The binder covered a largely hydrophobic patch on a MoaD/ThiS family protein from a Candidatus Bathyarchaeota archaeon. This surface comprised the face of several strands, the adjoining loops, part of a helix and the C-terminal tail. The binder was a nanobody of 119 residues. All structures and binding outcomes described here were computed, not measured.

Target sequence: MVMKVKIKYGGLFSELTKKEGEELILDGESLNVSQLIAKLFNTYIDLAKFFENSPTKIFEYSMIFVNNKIVNPNEMSSTRLSGDDLVMFMPVVTGG

Starting nanobody: QVQLVESGGGLVQAGGSLRLSCAASGSDFSIVYGGWYRQAPGKQRELVATINPYGKTDYADSVKGRFTISRDNAKNTVYLQMNSLKPEDTAVYYCRHIVMEDGEMRDYWGQGTQVTVSS

This is the structural model for those sequences.
């Protein structure tokens, strides 16, 4: 079974990947947000270098959403992805 | 569509406390930023407190140490605990949420709740 997820890149993620988004085809294994991030760091060297291969460093600059639900740093490994899910990397919002 | 309802305002004597609530109702959304603003008669609306999705708070200087913003994600509610109230805190208080809804960030305001602090 082939799982496909949609990704939207905002802000720094768009700059470092040179994309506004993509569809990522994942073969076989169940995937959580932590594993998705690892795959993105393996694909995009500039992304990996900026964040020092540290997924938690992402939250200093960006928010992560799965289908309108925010993913907190401690939820990355427990947030499972399903086919056709939308994962968004969006710049942090300052109040005011 | 998300709707915000404020409650908890009223009349209180100086030195007293009130707790404002801002409940968000709707489906398929998450609160990204919560905030409280206030507007006194004849003045511009001003920021009072904000809380980001991870619990980080920020406050106007005039309320630091007296007011505390918090959130309960299970109830989709943001609170403002107001202690040591002064007559200068008299205003209509508005909650504001930035939410993620339908793949977009959207900005919602409540209708306002009156807080009156008597000397």
């Amino acid at each position: 079974m082939v799982m496909k997820v949609k990704i939207k890149y905002g802000g720094l993620f768009s700059e470092l990947t040179k994309k506004e988004g993509e569809e990522l085809i994942l073969d076989g294994e169940s995937l959580n947000v932590s594993q998705l991030i690892a795959k993105l760091f393996n694909t995009y060297i500039d992304l990996a270098k900026f964040f020092e291969n540290s997924p938690t460093k992402i939250f200093e600059y960006s928010m992560i959403f799965v289908n309108n639900k925010i993913v907190n740093p401690n939820e990355m490994s427990s947030t499972r992805l399903s086919g056709d899910d939308l994962v968004m990397f969006m710049p942090v919002v300052t109040g005011g | 569509q998300v709707q915000l309802v404020e409650s908890g305002g009223g009349l209180v004597q100086a030195g007293g406390s009130l707790r404002l609530s801002c409940a968000a109702s709707g489906s398929d959304f998450s609160i990204v930023y919560g905030g409280w603003y206030r507007q006194a008669p004849g003045k511009q609306r001003e920021l009072v407190a904000t809380i980001n999705p991870y619990g980080k708070t920020d406050y106007a200087d005039s309320v630091k140490g007296r007011f505390t913003i918090s959130r309960d994600n299970a109830k989709n509610t943001v609170y403002l605990q107001m202690n040591s109230l002064k007559p200068e805190d008299t205003a209509v208080y508005y909650c504001r949420h930035i939410v993620m809804e339908d793949g977009e960030m959207r900005d919602y305001w409540g209708q306002g709740t009156q807080v009156t602090v008597s000397s």

Residues were numbered sequentially along each chain, not by an antibody scheme. Every substitution was in the binder, and each mutant was built on and compared with the best design so far, which was replaced only when a mutant improved on it.

## Position 105

The first mutant, p.Met105Asp, replaced a CDR3 methionine that lay against target Met63 and Val93. It was predicted to bind on par with the starting design. Aspartate only grazed Val93, but binder Val32 and Ile98 now met that residue, perhaps compensating for the loss.

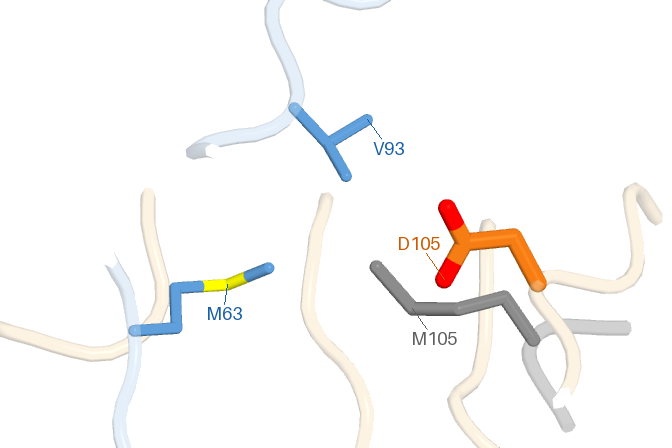
Substitution p.Met105Asp near target Met63 and Val93, with the old side chain gray, the new one orange and target residues blue. In every panel, a dashed line is a polar contact in that particular model; the text counts only contacts that most of the models share.

## Positions 30 and 101

Next, p.Ser30Leu in CDR1 was paired with p.Glu101Ala in CDR3. The serine had hydrogen-bonded to the backbone of target Asn68, a residue the glutamate only brushed. In the model, the pair left the binder no more or less sticky. The mutant could not be placed reliably, so its contacts offered no explanation.

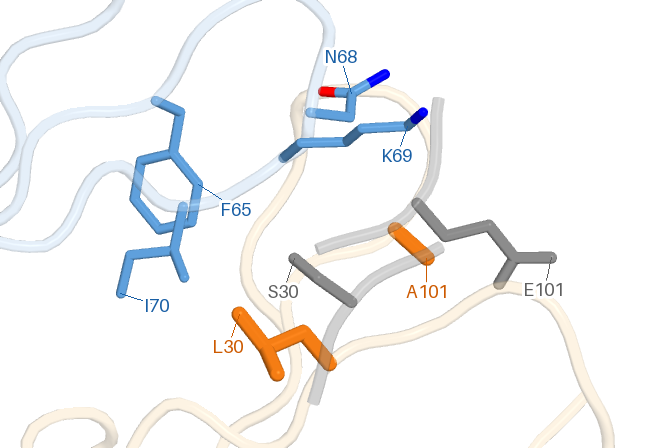
Substitutions p.Ser30Leu and p.Glu101Ala with target Phe65, Asn68, Lys69 and Ile70.

## Positions 32 and 33

In CDR1, p.Val32Trp altered a contact with target Met63 and Phe65, and p.Tyr33Phe one with target Val93 and Thr94. Swapped into the starting design, they impaired predicted binding. No dependable pose emerged. Tryptophan may have been too bulky for the strand face, although this mutant did not separate the substitutions.

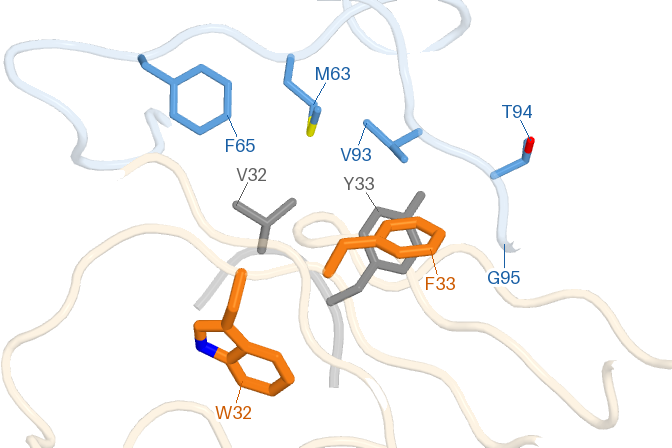
Substitutions p.Val32Trp and p.Tyr33Phe with target Met63, Phe65, Val93 and Thr94.

## Position 30

Substitution p.Ser30Asn exchanged the serine bonded to the backbone of target Asn68 for a larger polar residue. The mutant was expected to bind about as well as the starting design. Its placement was too uncertain to show whether the hydrogen bond survived.

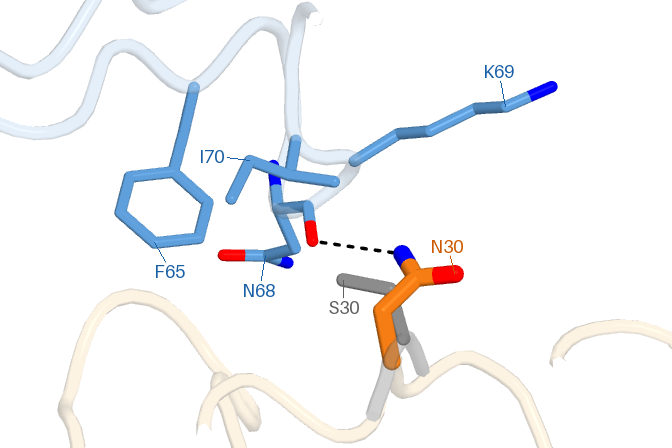
Substitution p.Ser30Asn with target Phe65, Asn68, Lys69 and Ile70.

## Position 96

At the base of CDR3, p.Arg96Tyr replaced an arginine that then had no persistent target contact. The modelled binder was about as sticky as before. Tyrosine also failed to engage the target, which probably explained the indifference.

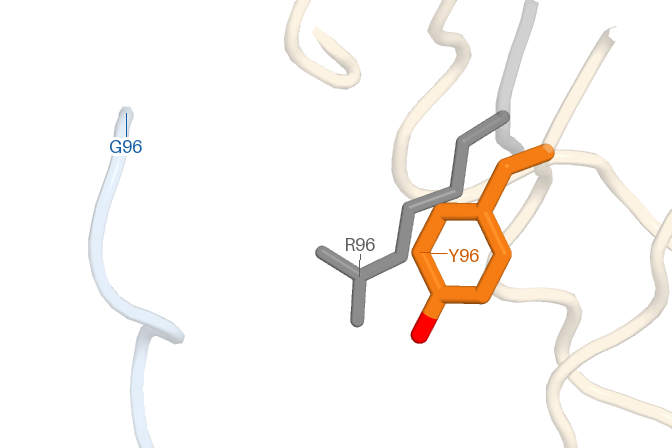
Binder substitution p.Arg96Tyr near target Gly96.

## Position 33

On its own, p.Tyr33Phe removed the hydroxyl from the ring resting on target Val93 and Thr94. It boosted predicted binding and was carried forward. Phenylalanine kept those contacts and added target Gly95, suggesting that a purely nonpolar ring fitted the tail better. This also pointed to tryptophan as the likely liability in the earlier pair.

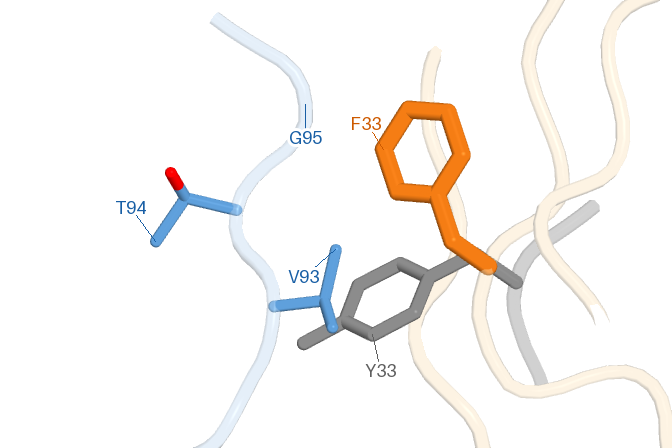
Substitution p.Tyr33Phe with target Val93, Thr94 and Gly95.

## Position 102

In CDR3, p.Asp102Met changed a residue whose backbone hydrogen-bonded to target Asn68. Binding was predicted to match that of the best design so far. Methionine made only glancing contact with Asn68, so neither the charge nor that bond appeared essential.

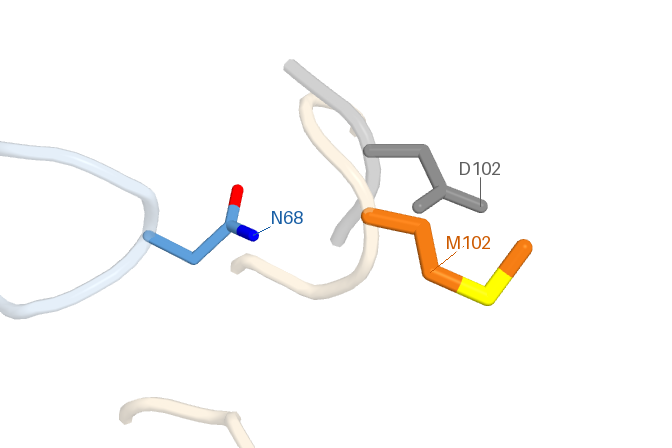
Substitution p.Asp102Met beside target Asn68.

## Position 53

In CDR2, p.Pro53Val replaced a proline seated against target Met63 and Ile70. It rendered the modelled binder stickier and was retained. Valine touched the same residues, but its neighbours shifted. Binder Val32 reached target Val93, and binder Tyr54 traded contact with target Ile70 and Asn72 for a hydrogen bond to the Ser62 backbone. Although binder Tyr37 lost its bond to target Gly95, removing the rigid proline may have let the loop settle more favorably.

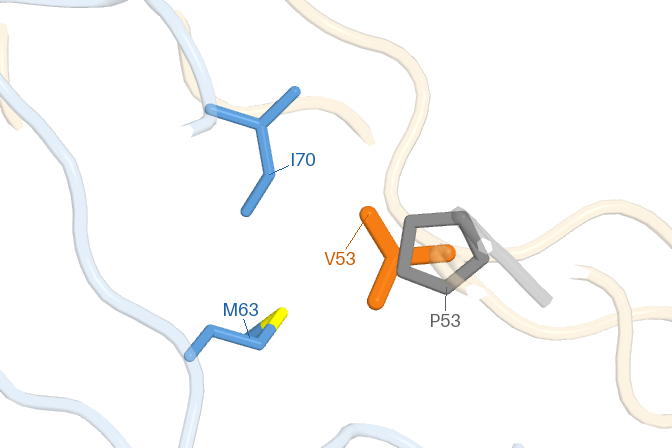
Substitution p.Pro53Val with target Met63 and Ile70.

## Positions 32 and 52

Substitution p.Val32Phe enlarged the residue lying among target Met63, Phe65 and Val93, while p.Asn52Asp charged a CDR2 residue that skimmed target Val92 and Val93. Together they severely impaired predicted binding. Both kept their partners, but on the target's tail binder Ile98 left Val93, and Gly95 bonded to binder Tyr37 instead of Arg96. Crowding by the ring, a charge beside nonpolar valines, or both could have been responsible.

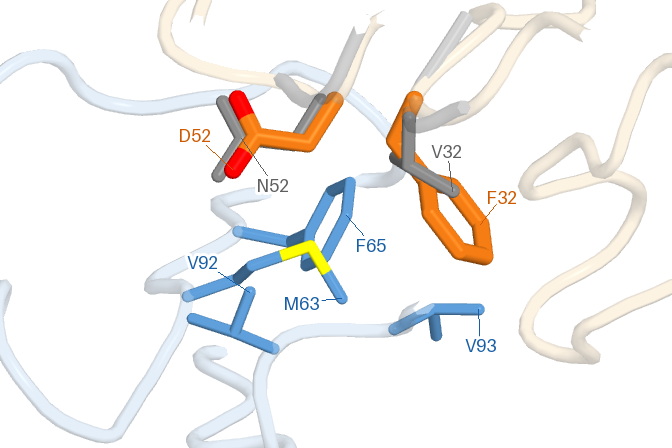
Substitutions p.Val32Phe and p.Asn52Asp with target Met63, Phe65, Val92 and Val93.

## Positions 30 and 103

This mutant combined p.Ser30Leu with p.Gly103Asp. The serine had bonded to the backbones of target Asn68 and Ile70, and the CDR3 glycine's backbone to Asn68. Weaker binding was predicted. Leucine rested on target Phe65 and Ile70, aspartate scarcely reached Asn68, and the original hydrogen bonds disappeared. Because p.Ser30Leu had been tolerated in another pair, the aspartate was the likelier, though unproven, cause.

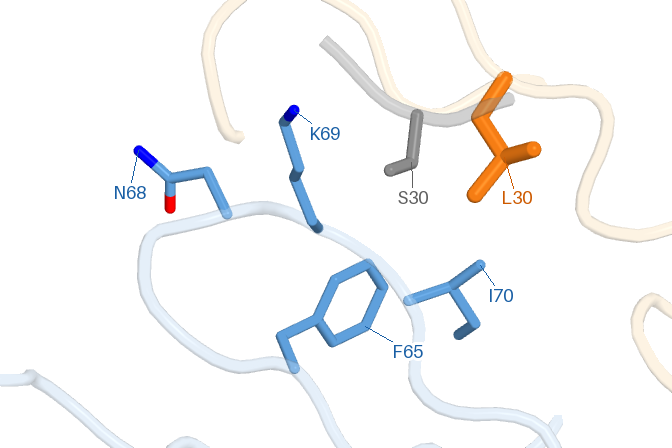
Substitution p.Ser30Leu with target Phe65, Asn68, Lys69 and Ile70.

## Positions 58 and 103

Substitution p.Asp58Asn, at a CDR2 site without stable target contact, accompanied p.Gly103Arg, at the glycine bonded to target Asn68. The pair made the binder stickier in the model, and both were kept. Arginine preserved the backbone bond, hydrogen-bonded to target Asn67 and the Asp84 backbone, and lay along Leu86. Binder Asn58 remained disengaged. The wider footprint plausibly explained the gain, although neither substitution was tested alone.

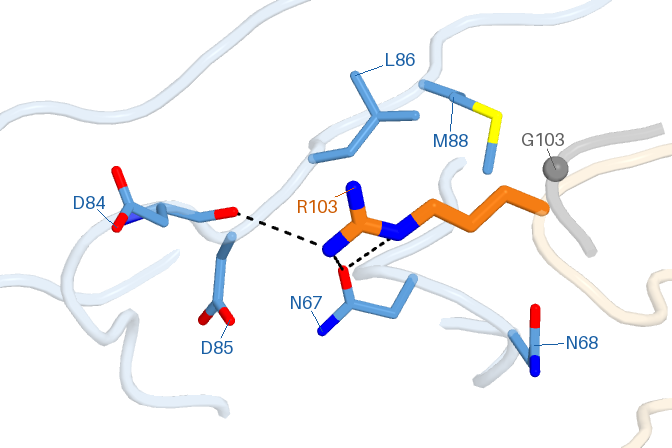
Substitution p.Gly103Arg with target Asn67, Asn68, Asp84 and Leu86.

## Position 106

Substitution p.Arg106Lys affected a CDR3 residue with no lasting target contact. Introduced into the best design so far, it did not appreciably alter predicted binding. Lysine kept the charge and likewise stayed off the target, presumably leaving the interface undisturbed.

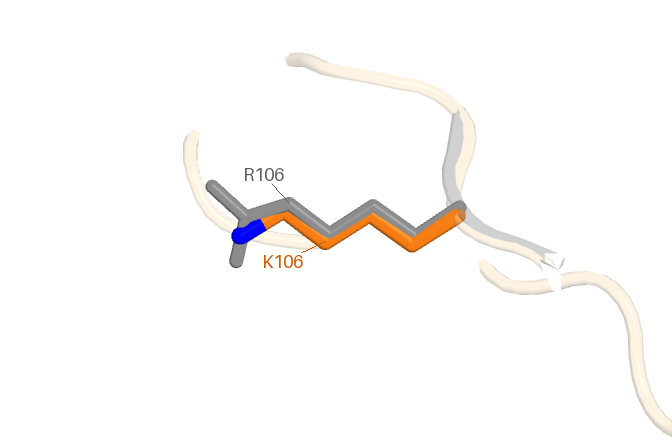
Substitution p.Arg106Lys, with no target residue near enough to draw.

## Position 54

In CDR2, p.Tyr54Asn removed a tyrosine that touched target Phe59 and Val92 and bonded to the Ser62 backbone. The mutant was expected to bind far more weakly. It yielded no trustworthy pose, but a short amide probably could not reproduce the reach and nonpolar surface of the ring.

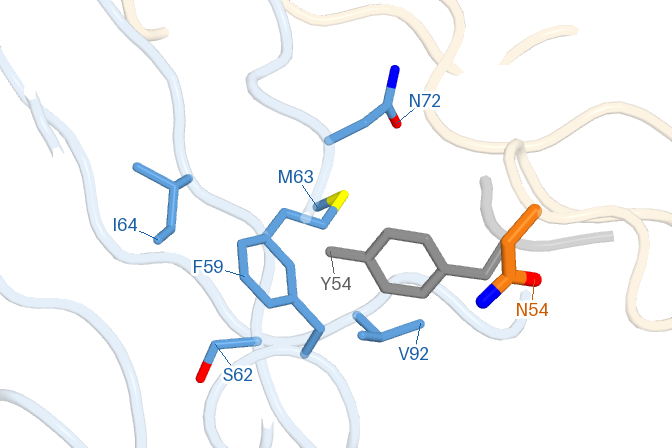
Substitution p.Tyr54Asn laid onto the earlier design's pose, with target Phe59, Ser62 and Val92.

## Positions 33 and 54

Substitutions p.Phe33Gly and p.Tyr54Glu removed the ring on target Val93, Thr94 and Gly95 and the ring beside target Phe59, Ser62 and Val92. The modelled binder became much less sticky. Its position was unresolved, and the individual effects were inseparable, but lost aromatic packing was a reasonable explanation.

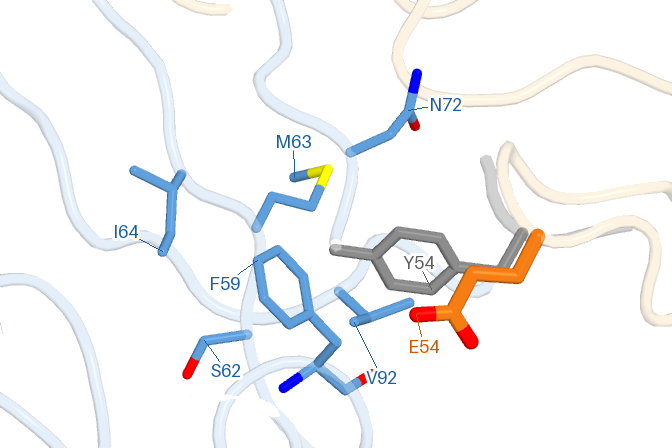
Substitution p.Tyr54Glu laid onto the earlier design's pose, with target Phe59, Ser62 and Val92.

## Position 103

Substitution p.Arg103Asp reversed the charge of the residue contacting target Asn67, Asn68, Asp84 and Leu86. It greatly impaired computed binding. Aspartate bonded to Asn68 and still touched Leu86, but the links to Asn67 and Asp84 vanished, and binder Asp28 lost its hold on Asn68. Repulsion from target Asp84 and Asp85 may have contributed, consistent with the earlier mutant carrying aspartate here.

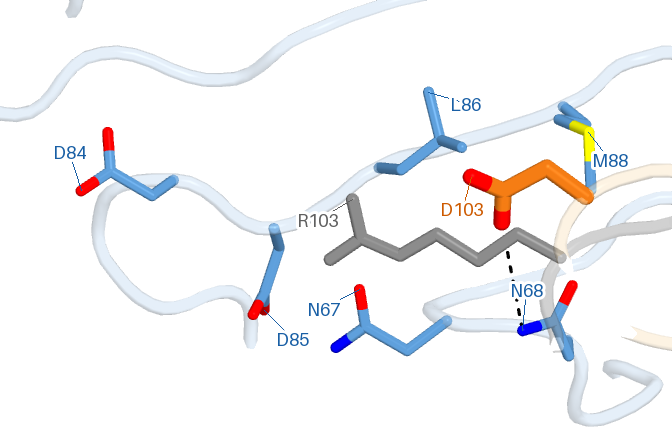
Substitution p.Arg103Asp with target Asn67, Asn68, Asp84, Asp85 and Leu86.

## Positions 34 and 103

Substitution p.Gly34Ser, at a CDR1 site lacking steady contact, was joined by p.Arg103Leu, at the arginine spanning target Asn67, Asn68, Asp84 and Leu86. Stronger binding was predicted, and both were carried forward. Leucine nestled against Asn67 and Leu86 and kept the backbone bond to Asn68, suggesting that packing could serve here without a positive charge. Serine did not engage the target, though it might have helped indirectly.

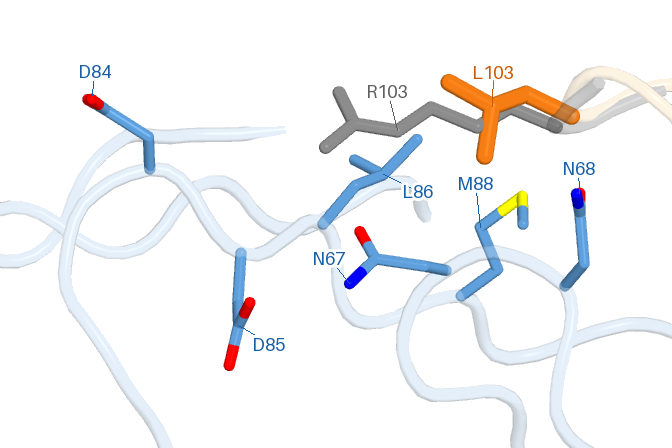
Substitution p.Arg103Leu with target Asn67, Asn68, Asp84 and Leu86.

## Position 32

Substitution p.Val32Leu lengthened the side chain among target Met63, Phe65 and Val93. It rendered the modelled binder less sticky. Leucine met the same residues, but binder Met105 lost contact with Phe65. Like the tryptophan and phenylalanine mutants, this suggested little room for anything larger than valine.

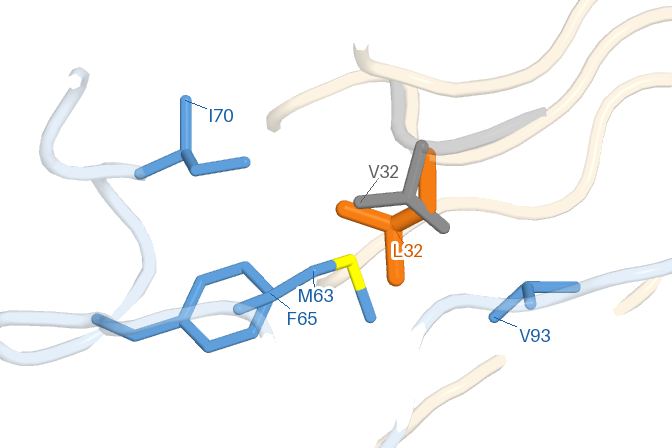
Substitution p.Val32Leu with target Met63, Phe65, Ile70 and Val93.

## Positions 100 and 105

In CDR3, p.Met100Asn replaced a methionine covering target Phe65, Asn68 and Met88, and p.Met105Leu replaced one touching Phe65. The pair sharply reduced predicted binding. Asparagine kept Phe65 and hydrogen-bonded to Asn68 but lost Met88, while leucine moved to target Met90. Binder Asp28 also disengaged from Asn68. Since position 105 had earlier tolerated aspartate, lost nonpolar contact at position 100 seemed the likelier cause, though it was not isolated.

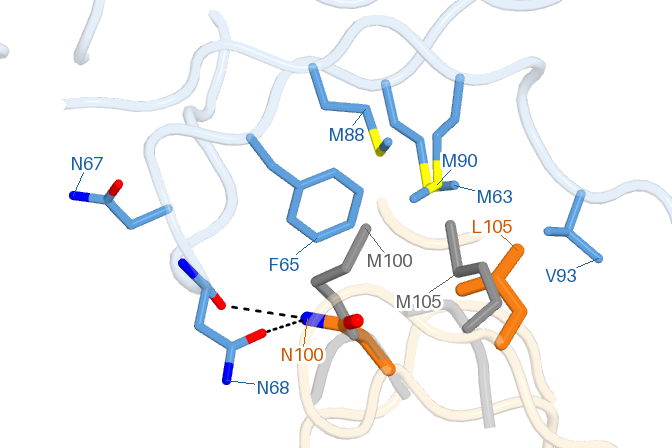
Substitutions p.Met100Asn and p.Met105Leu with target Phe65, Asn68, Met88 and Met90.

## Positions 33 and 102

Substitution p.Phe33Glu replaced the ring on target Val93, Thr94 and Gly95, while p.Asp102Arg changed a residue whose backbone bonded to target Asn68. The mutant was expected to bind more weakly. Arginine preserved the backbone bond. Glutamate touched Val93 and bonded to the Gly95 backbone but lost Thr94, and binder Arg96 and Ile98 released the tail. Poorer packing on the tail was a plausible cause, although a cost from arginine could not be excluded.

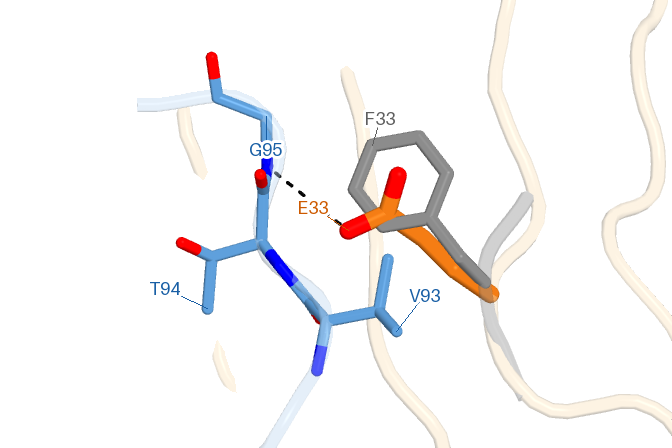
Substitution p.Phe33Glu with target Val93, Thr94 and Gly95.

## The final design and the target's preferences

The best design overall carried p.Tyr33Phe, p.Gly34Ser, p.Pro53Val, p.Asp58Asn and p.Gly103Leu. It was predicted to bind far better than the starting nanobody, with a confidently modelled interface.

Final sequence: QVQLVESGGGLVQAGGSLRLSCAASGSDFSIVFSGWYRQAPGKQRELVATINVYGKTNYADSVKGRFTISRDNAKNTVYLQMNSLKPEDTAVYYCRHIVMEDLEMRDYWGQGTQVTVSS

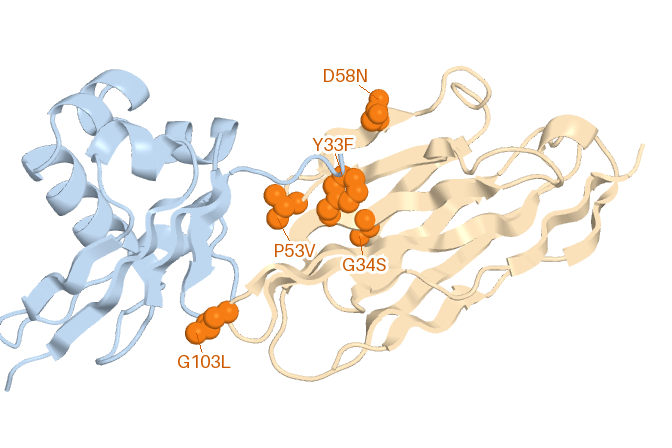
The final complex, with the target pale blue, the binder pale orange and side chains differing from the start as orange spheres.

The predictions favored closely fitted nonpolar side chains at the centre of the interface. These were a compact valine at binder position 32 against target Met63, Phe65 and Val93, phenylalanine at 33 along the tail, and valine at 53 over target Met63 and Ile70. They also favored tyrosine at 54, bridging target Phe59, Ser62 and Val92, and probably methionine at 100, reaching target Met88. At binder position 103, the preferred designs had leucine or arginine against target Leu86 and kept the backbone bond to Asn68, a target residue also held by binder Asp28, Ser30 and Asp102.

The predictions argued against enlarging binder residue 32, placing an acid at 103, or removing the ring at 54. On the less direct evidence of paired substitutions, they also discouraged losing the ring at 33 or making 100 short and polar, even when new hydrogen bonds formed in exchange.